Biochemist: Which surface of the target, a PVC group cytidine deaminase, does this minibinder cover?

The target sequence: MKKVSLSELSAGDRRLVQAAIAIRQKAYAPFSQYKCGAALRDIKNRIHVGCNIETIDFTLTTHAEMDAINGMIKTGTFQLKALACAVQSSSGYALPCGLCRQKIREFATGPDARIIAINLTKQGKIRHISVTTIGEIYPLPFTPAGLT

The starting binder: GTATVTTDGDVVTLTDDEDPDDTLTFDAAERTLTITYDSTESELAVYADVLKNAEKMKESLAIMFGEEGAAFAAKVPGGDWAVDVATNTIKKTN

Here is the predicted structure of the unmutated complex.
């Protein structure tokens, strides 16, 4: 996983970054205050967005990444090439959770689908951006075969 | 940088230097923002929401296009906007 500046991203990936940050403001997280925004690019190069929708029973919470995938499916496309996720976190990383990694992998064009992790300050400014692939963050159980 | 702003009368255009067919065009007379790259209704809704607040618009366009994006944002009024998915446009309603 590699930290990058905005200028190192393609124009298309900067669109994903902006969309993820913007949709995060719509997140419904009254209990945890943990707001997540996601933006994905489908195989037709269209962007779909999603934000987390928290319930009092956290096991029923809709994750931003799945909300974006649901939106993509509803338009009739079933595969994504890239996904950006934006959160505010003091721990430094904005990677999808383990359950979301499985779902992203199932809807990805392949293990090379890009994951753009955006960590925000409390003021909503970009603290850092990291780029990886779904195969790198969700490898096979006993080998990192998705990395070859 | 990453974009170029041009002005022709009431029309301001922001062109992506990496992909010059990708533009944002604001027509001040028609009060309409036109986007040439293919957008979903949900992406257009994000833009309309960002356009409500001039500082958010400036920040968003600076992320996508750098200083030229911020310069373009200065030409576009904040307020209420409506999405037209069929024409890939966003028109000011107030």
């Amino acid at each position: 996983m590699k930290k990058v500046s905005l200028s190192e991203l393609s124009a298309g990936d900067r669109r994903l970054v902006q969309a993820a940050i913007a949709i995060r403001q719509k997140a419904y997280a009254p209990f945890s205050q943990y707001k997540c925004g996601a933006a994905l690019r489908d195989i037709k190069n269209r962007i779909h967005v999603g934000c987390n929708i928290e319930t009092i029973d956290f096991t029923l919470t809709t994750h931003a990444e799945m909300d974006a995938i649901n939106g993509m499916i509803k338009t009739g496309t079933f595969q994504l090439k890239a996904l950006a996720c934006a959160v505010q976190s003091s721990s430094g990383y904005a990677l999808p959770c383990g359950l979301c990694r499985q779902k992203i992998r199932e809807f990805a064009t392949g293990p090379d689908a890009r994951i753009i992790a955006i960590n925000l300050t409390k003021q909503g400014k970009i603290r850092h951006i990291s780029v990886t692939t779904i195969g790198e963050i969700y490898p096979l159980p006993f080998t990192p075969a998705g990395l070859t | 940088g990453t974009a170029t702003v041009t002005t022709d009368g009431d029309v301001v255009t922001l062109t992506d230097d990496e992909d010059p067919d990708d533009t944002l065009t604001f027509d001040a007379a028609e009060r309409t923002l036109t986007i040439t790259y293919d957008s979903t209704e949900s992406e257009l809704a994000v833009y309309a929401d960002v356009l409500k607040n001039a500082e958010k618009m400036k920040e968003s366009l600076a992320i996508m296009f750098g200083e030229e994006g911020a310069a373009f944002a200065a030409k576009v009024p904040g307020g209420d906007w409506a999405v037209d998915v069929a024409t890939n446009t966003i028109k000011k309603t107030n």

Structural biologist: Mainly the target's helix carrying Arg14, Arg15, Gln18 and Lys26, plus the strand around Ile47 and the loop holding Lys125. The structures and all effects on binding are a model's predictions, not measurements.

Biochemist: What happens when the binder takes p.Tyr37Ile, p.Met64Leu and p.Phe72His?

Structural biologist: Predicted affinity rises greatly, making this the parent, the design that candidates are built on and compared with. Leu64, in helix 2, keeps methionine's contacts with target Arg14, Arg15 and Gln18. Loop residue 37 largely releases Arg15, and residue 72 has no steady contact. The pose shifts, packing binder Ala3 and Leu14 against target Ala11, but no single mutation can be credited.

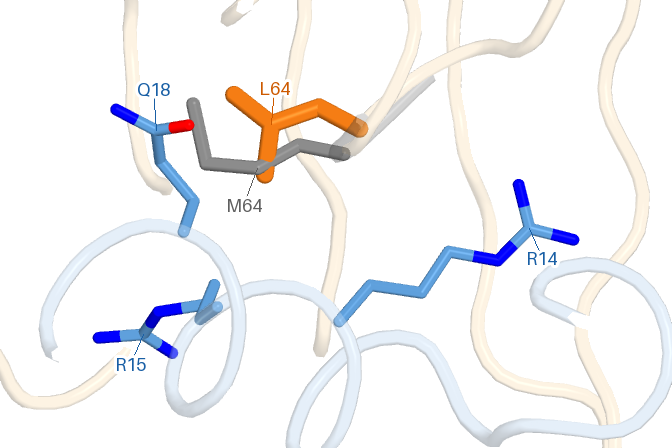
The p.Met64Leu site, with the old side chain gray, the new orange, and target Arg14, Arg15 and Gln18 blue. Here and below, any dashes link polar atoms that lie close in one sampled model; the text goes by what most predictions agree on, which may be fewer bonds.

Biochemist: And p.Ala3Glu, p.Asp49Ser and p.Ile63Met?

Structural biologist: Predicted affinity is far lower, with no reliable placement of the binder. In the parent, Ala3 lies against target Ser10 and Ala11, Asp49 pairs with target Lys26, and Ile63 nestles among target Leu6, Val17, Gln18 and Ile126. Losing either the charge pair or that greasy fit could be responsible.

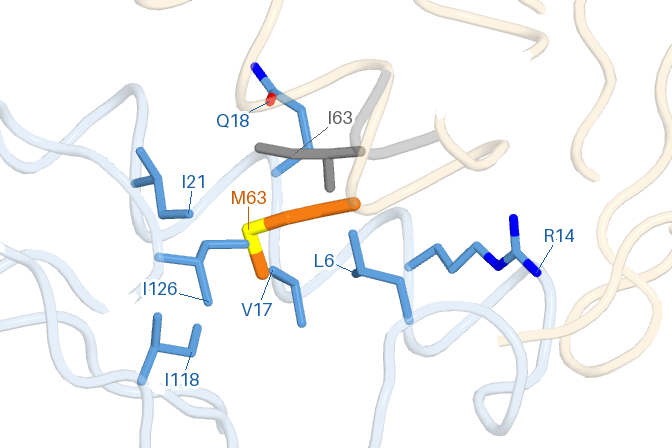
The p.Ile63Met variant on the parent's pose, near target Leu6, Val17, Gln18 and Ile126.

Biochemist: What about p.Thr2Lys, p.Met57Ala and p.Gly78Ala?

Structural biologist: The modelled interaction gets stronger, and this becomes the parent. Thr2 rests on target Glu8, whereas Lys2 only grazes target Ser7, Leu9 and Ser10. Neither other position contacts the target steadily, so the contacts leave the gain unexplained.

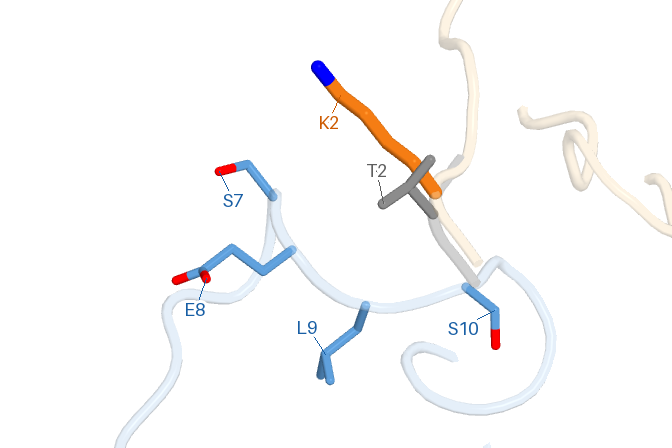
The p.Thr2Lys site beside target Ser7, Glu8, Leu9 and Ser10.

Biochemist: And p.Ala62Glu, in helix 2?

Structural biologist: It is predicted to be tolerated, with no real change, and the parent stays. Neither side chain engages the target steadily.

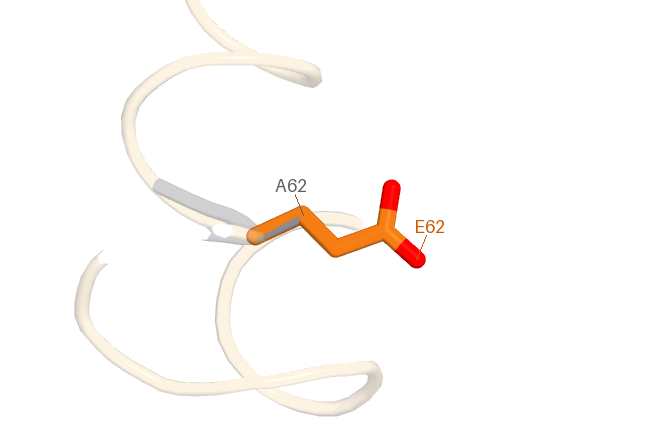
The p.Ala62Glu site, with no target residue near enough to draw.

Biochemist: How do p.Asp22Asn, p.Glu43Trp and p.Leu64Ala fare?

Structural biologist: Predicted affinity falls steeply, and no dependable complex emerges. The parent's Asp22 and Glu43 both form salt bridges with target Arg15, while Leu64 packs against it. Removing both charges and shortening the leucine may leave that arginine poorly held.

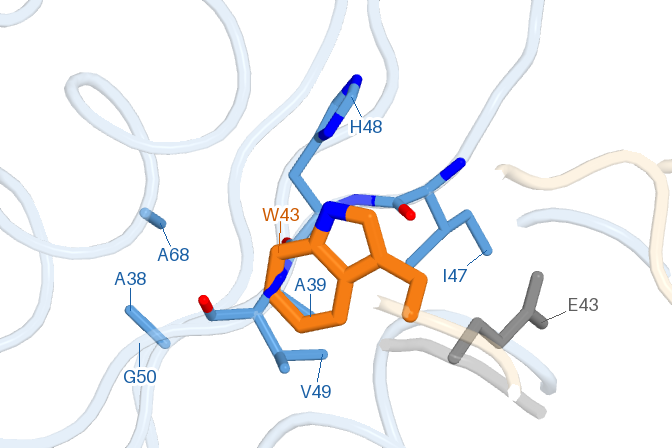
The p.Glu43Trp variant on the parent's pose, near target Ile47, His48 and Val49.

Biochemist: What of p.Asp22Ile, p.Val50Leu and p.Glu59Arg?

Structural biologist: The modelled interaction gets much weaker. Leu50 reaches target Ala22 better than valine, but Ile22 merely packs against target Arg15, and Arg59 puts a positive charge where glutamate pairs with target Lys125. Losing those salt bridges probably outweighs the packing.

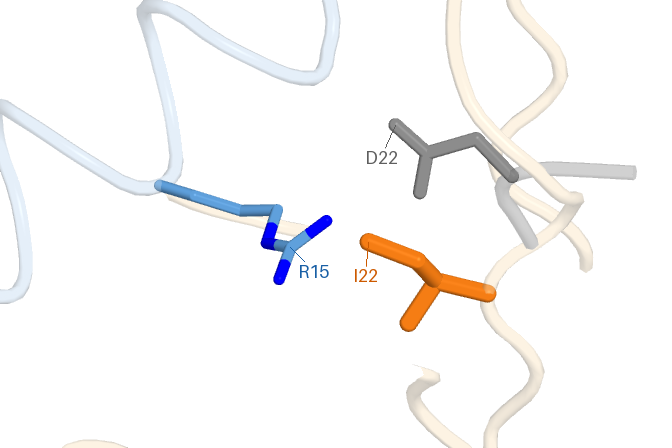
The p.Asp22Ile site by target Arg15, with the parent laid onto the candidate's pose.

Biochemist: Suppose we take p.Lys2Ala, p.Asp38Phe and p.Ile63Val?

Structural biologist: That is predicted to be very damaging, leaving the pose uncertain. The parent's Lys2 and Asp38 only skim the target, so I suspect position 63, where the shorter valine may underfill the hydrophobic patch.

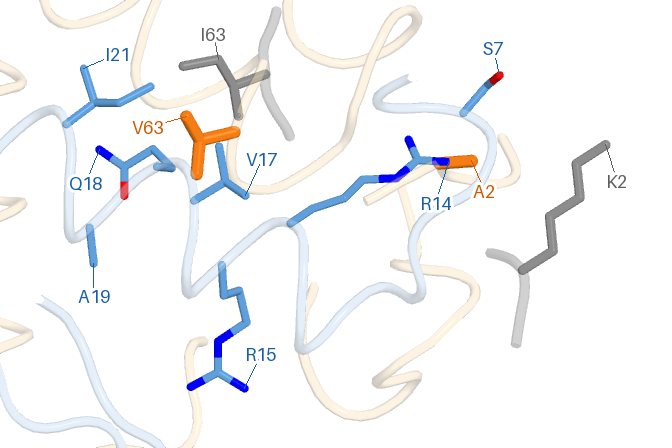
The p.Ile63Val and p.Lys2Ala mutations on the parent's pose, with target residues including Ser7, Val17 and Gln18.

Biochemist: And p.Leu14Phe, p.Glu43Ile and p.Tyr47Pro?

Structural biologist: Predicted affinity is much lower, without a credible pose. In the parent, Leu14 meets target Ala11 and Arg14, Glu43 meets target Arg15 and Ile47, and Tyr47 covers target Gln18. Proline removes that ring and may distort helix 1, though all three mutations could contribute.

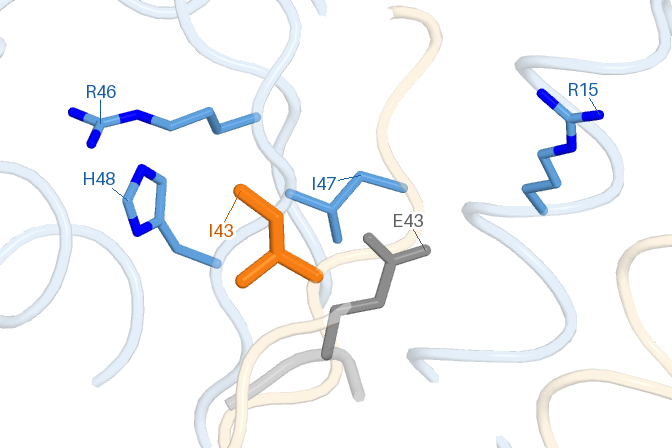
The p.Glu43Ile site near target Arg15, Arg46, Ile47 and His48.

Biochemist: What do p.Asp16Gln, p.Ile37Gln and p.Val46Met do?

Structural biologist: Predicted affinity holds level, so the parent stays. Met46 trades target Val49 for Gln18, Ala19 and Ala22. Gln16 still touches target Ala11 but loses the hydrogen bond, and Gln37 has no steady contact. Gains and losses may cancel.

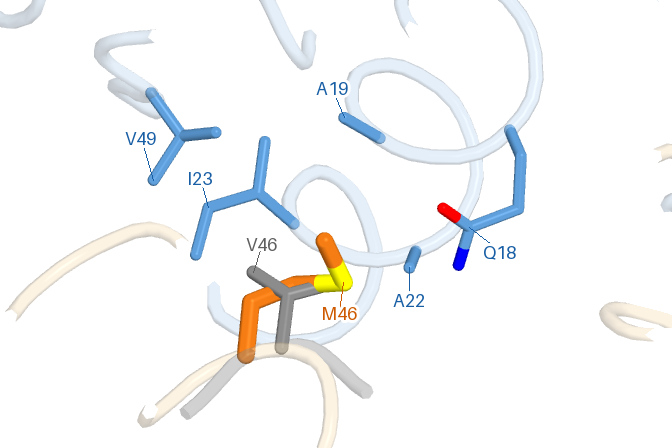
The p.Val46Met site among target Gln18, Ala19, Ala22, Ile23 and Val49.

Biochemist: How about p.Leu24Ile, p.Ile37Phe and p.Ser60Glu?

Structural biologist: Predicted affinity falls sharply. Ile24 loses a faint contact with target Arg15, while Phe37 packs against it. Glu60 retains serine's hydrogen bond to target Gln18 but packs on Ala22 instead. A larger, charged residue may fit poorly there, though the contacts don't settle it.

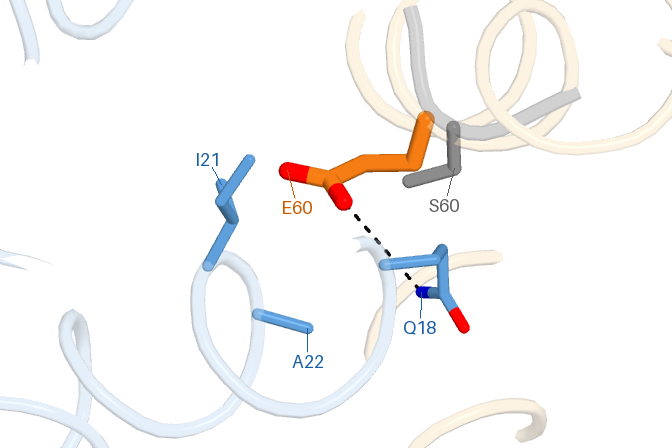
The p.Ser60Glu site near target Gln18, Ile21 and Ala22.

Biochemist: And p.Tyr47Ser alone?

Structural biologist: The modelled interaction gets far weaker, and the binder finds no convincing position. Here the mutation is isolated: serine cannot replace the broad ring lying against target Gln18, which may also support the binder's own fold.

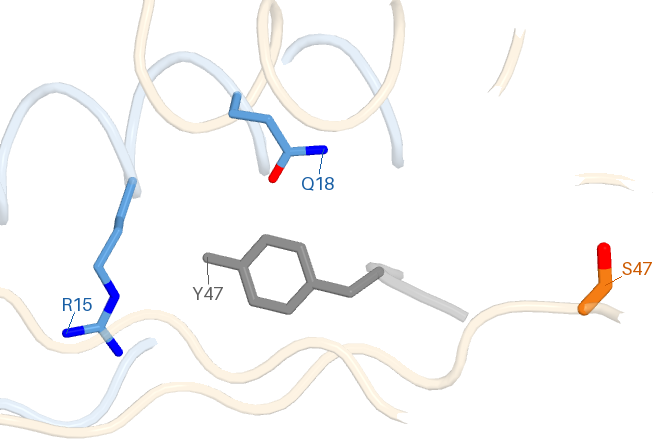
The p.Tyr47Ser variant on the parent's pose, beside target Arg15 and Gln18.

Biochemist: What does p.Ser42Glu bring to helix 1?

Structural biologist: Predicted affinity is essentially unchanged, and it isn't kept. Serine hardly reaches the target's strand, whereas glutamate hydrogen-bonds to target His48 and the Val49 backbone. Such bonds may only repay the cost of displacing water.

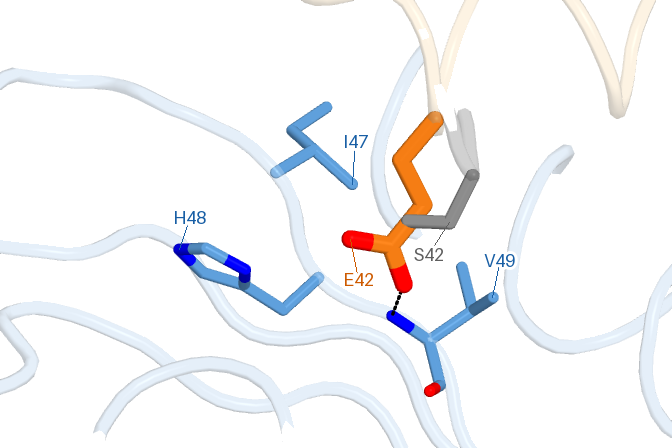
The p.Ser42Glu site beside target Ile47, His48 and Val49.

Biochemist: And p.Ile35Thr, in strand 4?

Structural biologist: It is predicted to be tolerated, without gain, so the parent remains. A glancing contact with target Arg15 becomes a hydrogen bond, while binder Leu64 loses its packing on target Arg14.

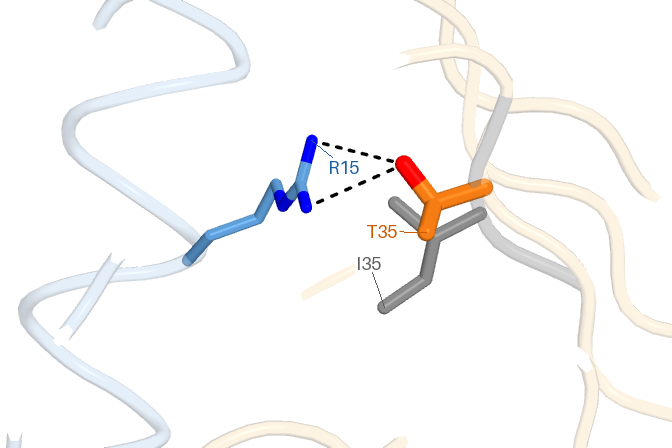
The p.Ile35Thr site next to target Arg15.

Biochemist: What follows from p.Leu24Phe, p.Glu59Arg and p.Leu64Ala?

Structural biologist: Predicted affinity drops a long way, with no trustworthy pose. Phenylalanine adds bulk near target Arg15, arginine removes the acidic partner of target Lys125, and alanine shortens the side chain covering target Arg14, Arg15 and Gln18. The latter two mutations appear in earlier weak candidates, but never alone.

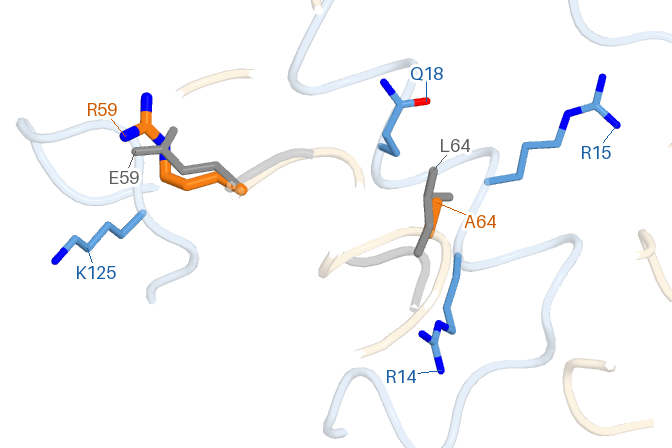
The p.Leu64Ala and p.Glu59Arg sites with target Arg14, Arg15, Gln18 and Lys125.

Biochemist: And p.Ala3Met, p.Ile37Glu and p.Ser60Thr?

Structural biologist: Together they are predicted to be strongly damaging. Met3 and Thr60 preserve their predecessors' contacts, and Glu37 even adds salt bridges to target Arg15 and Arg41. However, binder Asp16 leaves target Ala11 and binder Ile63 leaves target Val17, so extra bulk may disturb the seating.

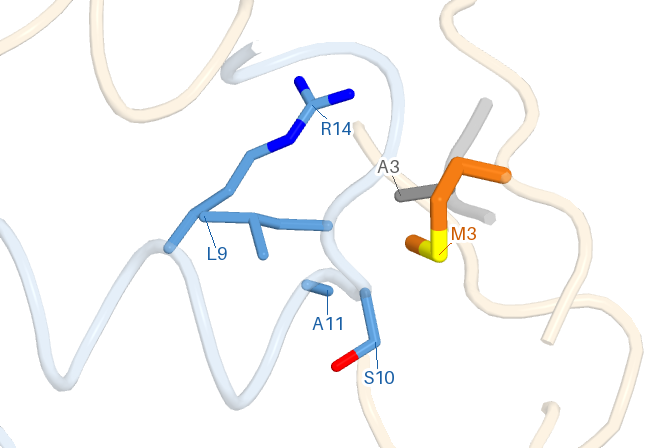
The p.Ala3Met site near target Leu9, Ser10, Ala11 and Arg14.

Biochemist: How do p.Leu14Arg, p.Asp22Ser and p.Ile35Leu compare?

Structural biologist: The modelled interaction gets considerably weaker. The binder's new arginine keeps target Ala11 but loses target Arg14, perhaps through charge repulsion. Ser22 gives up the salt bridge to target Arg15, which residue 35 still only brushes. Both charge changes seem ill suited to this basic surface.

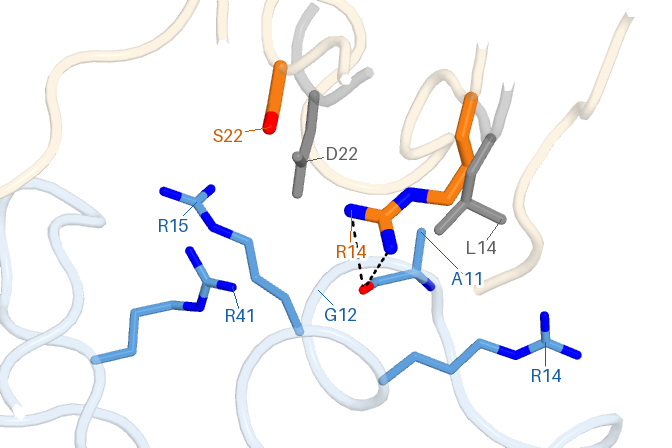
The p.Leu14Arg and p.Asp22Ser sites with target Ala11, Arg14 and Arg15 among the neighbours.

Biochemist: What about p.Asp16Trp, p.Ser39Asn and p.Leu64Tyr?

Structural biologist: Predicted affinity is far lower, and the pose is unresolved. The parent's Ser39 is peripheral, but Asp16 lies against target Ala11 and Leu64 against target Arg14, Arg15 and Gln18. Large rings may crowd either site.

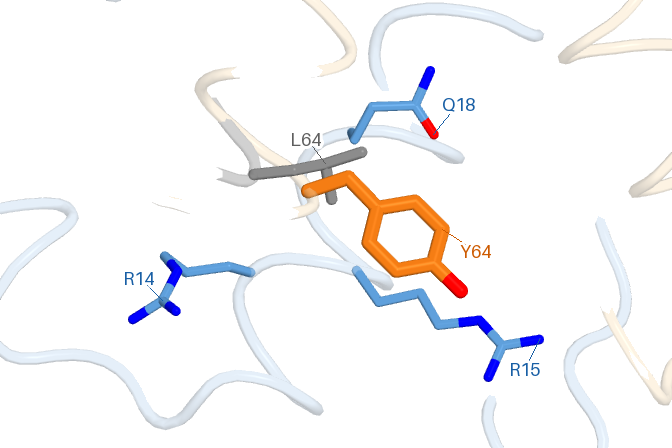
The p.Leu64Tyr site by target Arg14, Arg15 and Gln18.

Biochemist: And p.Glu43Tyr, in helix 1?

Structural biologist: Predicted affinity is higher, so it is carried forward. Tyrosine gives up the salt bridge to target Arg15, keeps target Ile47 and adds target Ala19. Its ring plausibly suits those nonpolar neighbours, while binder Asp22 still pairs with the arginine. Tryptophan and isoleucine here appear only alongside other mutations, so their own effects remain unknown.

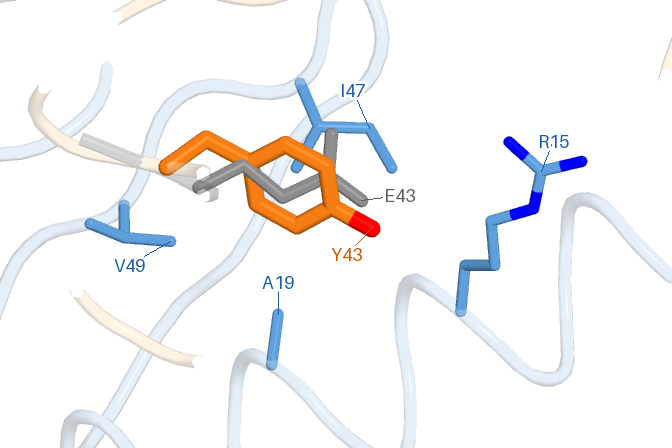
The p.Glu43Tyr site among target Arg15, Ala19, Ile47 and Val49.

Biochemist: Which design comes out best?

Structural biologist: That one, with a confidently modelled interface and predicted affinity far above the start. It carries p.Thr2Lys, p.Tyr37Ile, p.Glu43Tyr, p.Met57Ala, p.Met64Leu, p.Phe72His and p.Gly78Ala.

Its sequence: GKATVTTDGDVVTLTDDEDPDDTLTFDAAERTLTITIDSTESYLAVYADVLKNAEKAKESLAILFGEEGAAHAAKVPAGDWAVDVATNTIKKTN

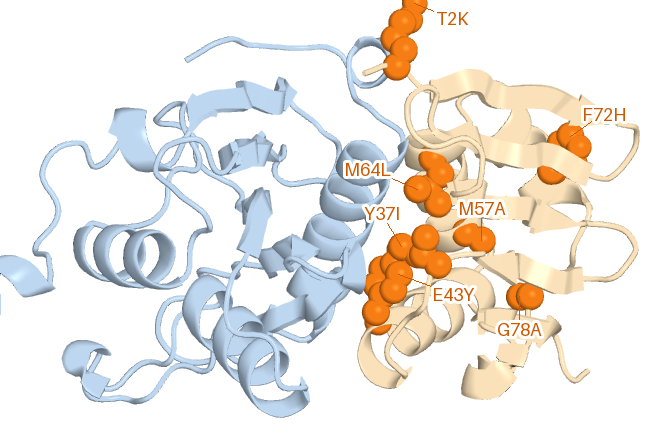
The final complex, target pale blue and binder pale orange, with side chains changed from the start as orange spheres.

Biochemist: So what does this target want from a binder?

Structural biologist: The predictions favor close packing along its helix. The clearest evidence supports binder Tyr47 against target Gln18, and binder Tyr43 against target Ala19 and Ile47. Combined mutations suggest keeping hydrophobic Ile63, Leu64 and Leu14, small Ala3, and a compact Ser60 hydrogen-bonded to target Gln18. They also favor acids at binder positions 22, 49 and 59, facing target Arg15, Lys26 and Lys125 respectively. They argue against shrinking Tyr47 and, less certainly, against resizing Leu64 or placing positive charges opposite the target's basic residues. Extra hydrogen bonds from binder positions 35 or 42 bring no predicted gain.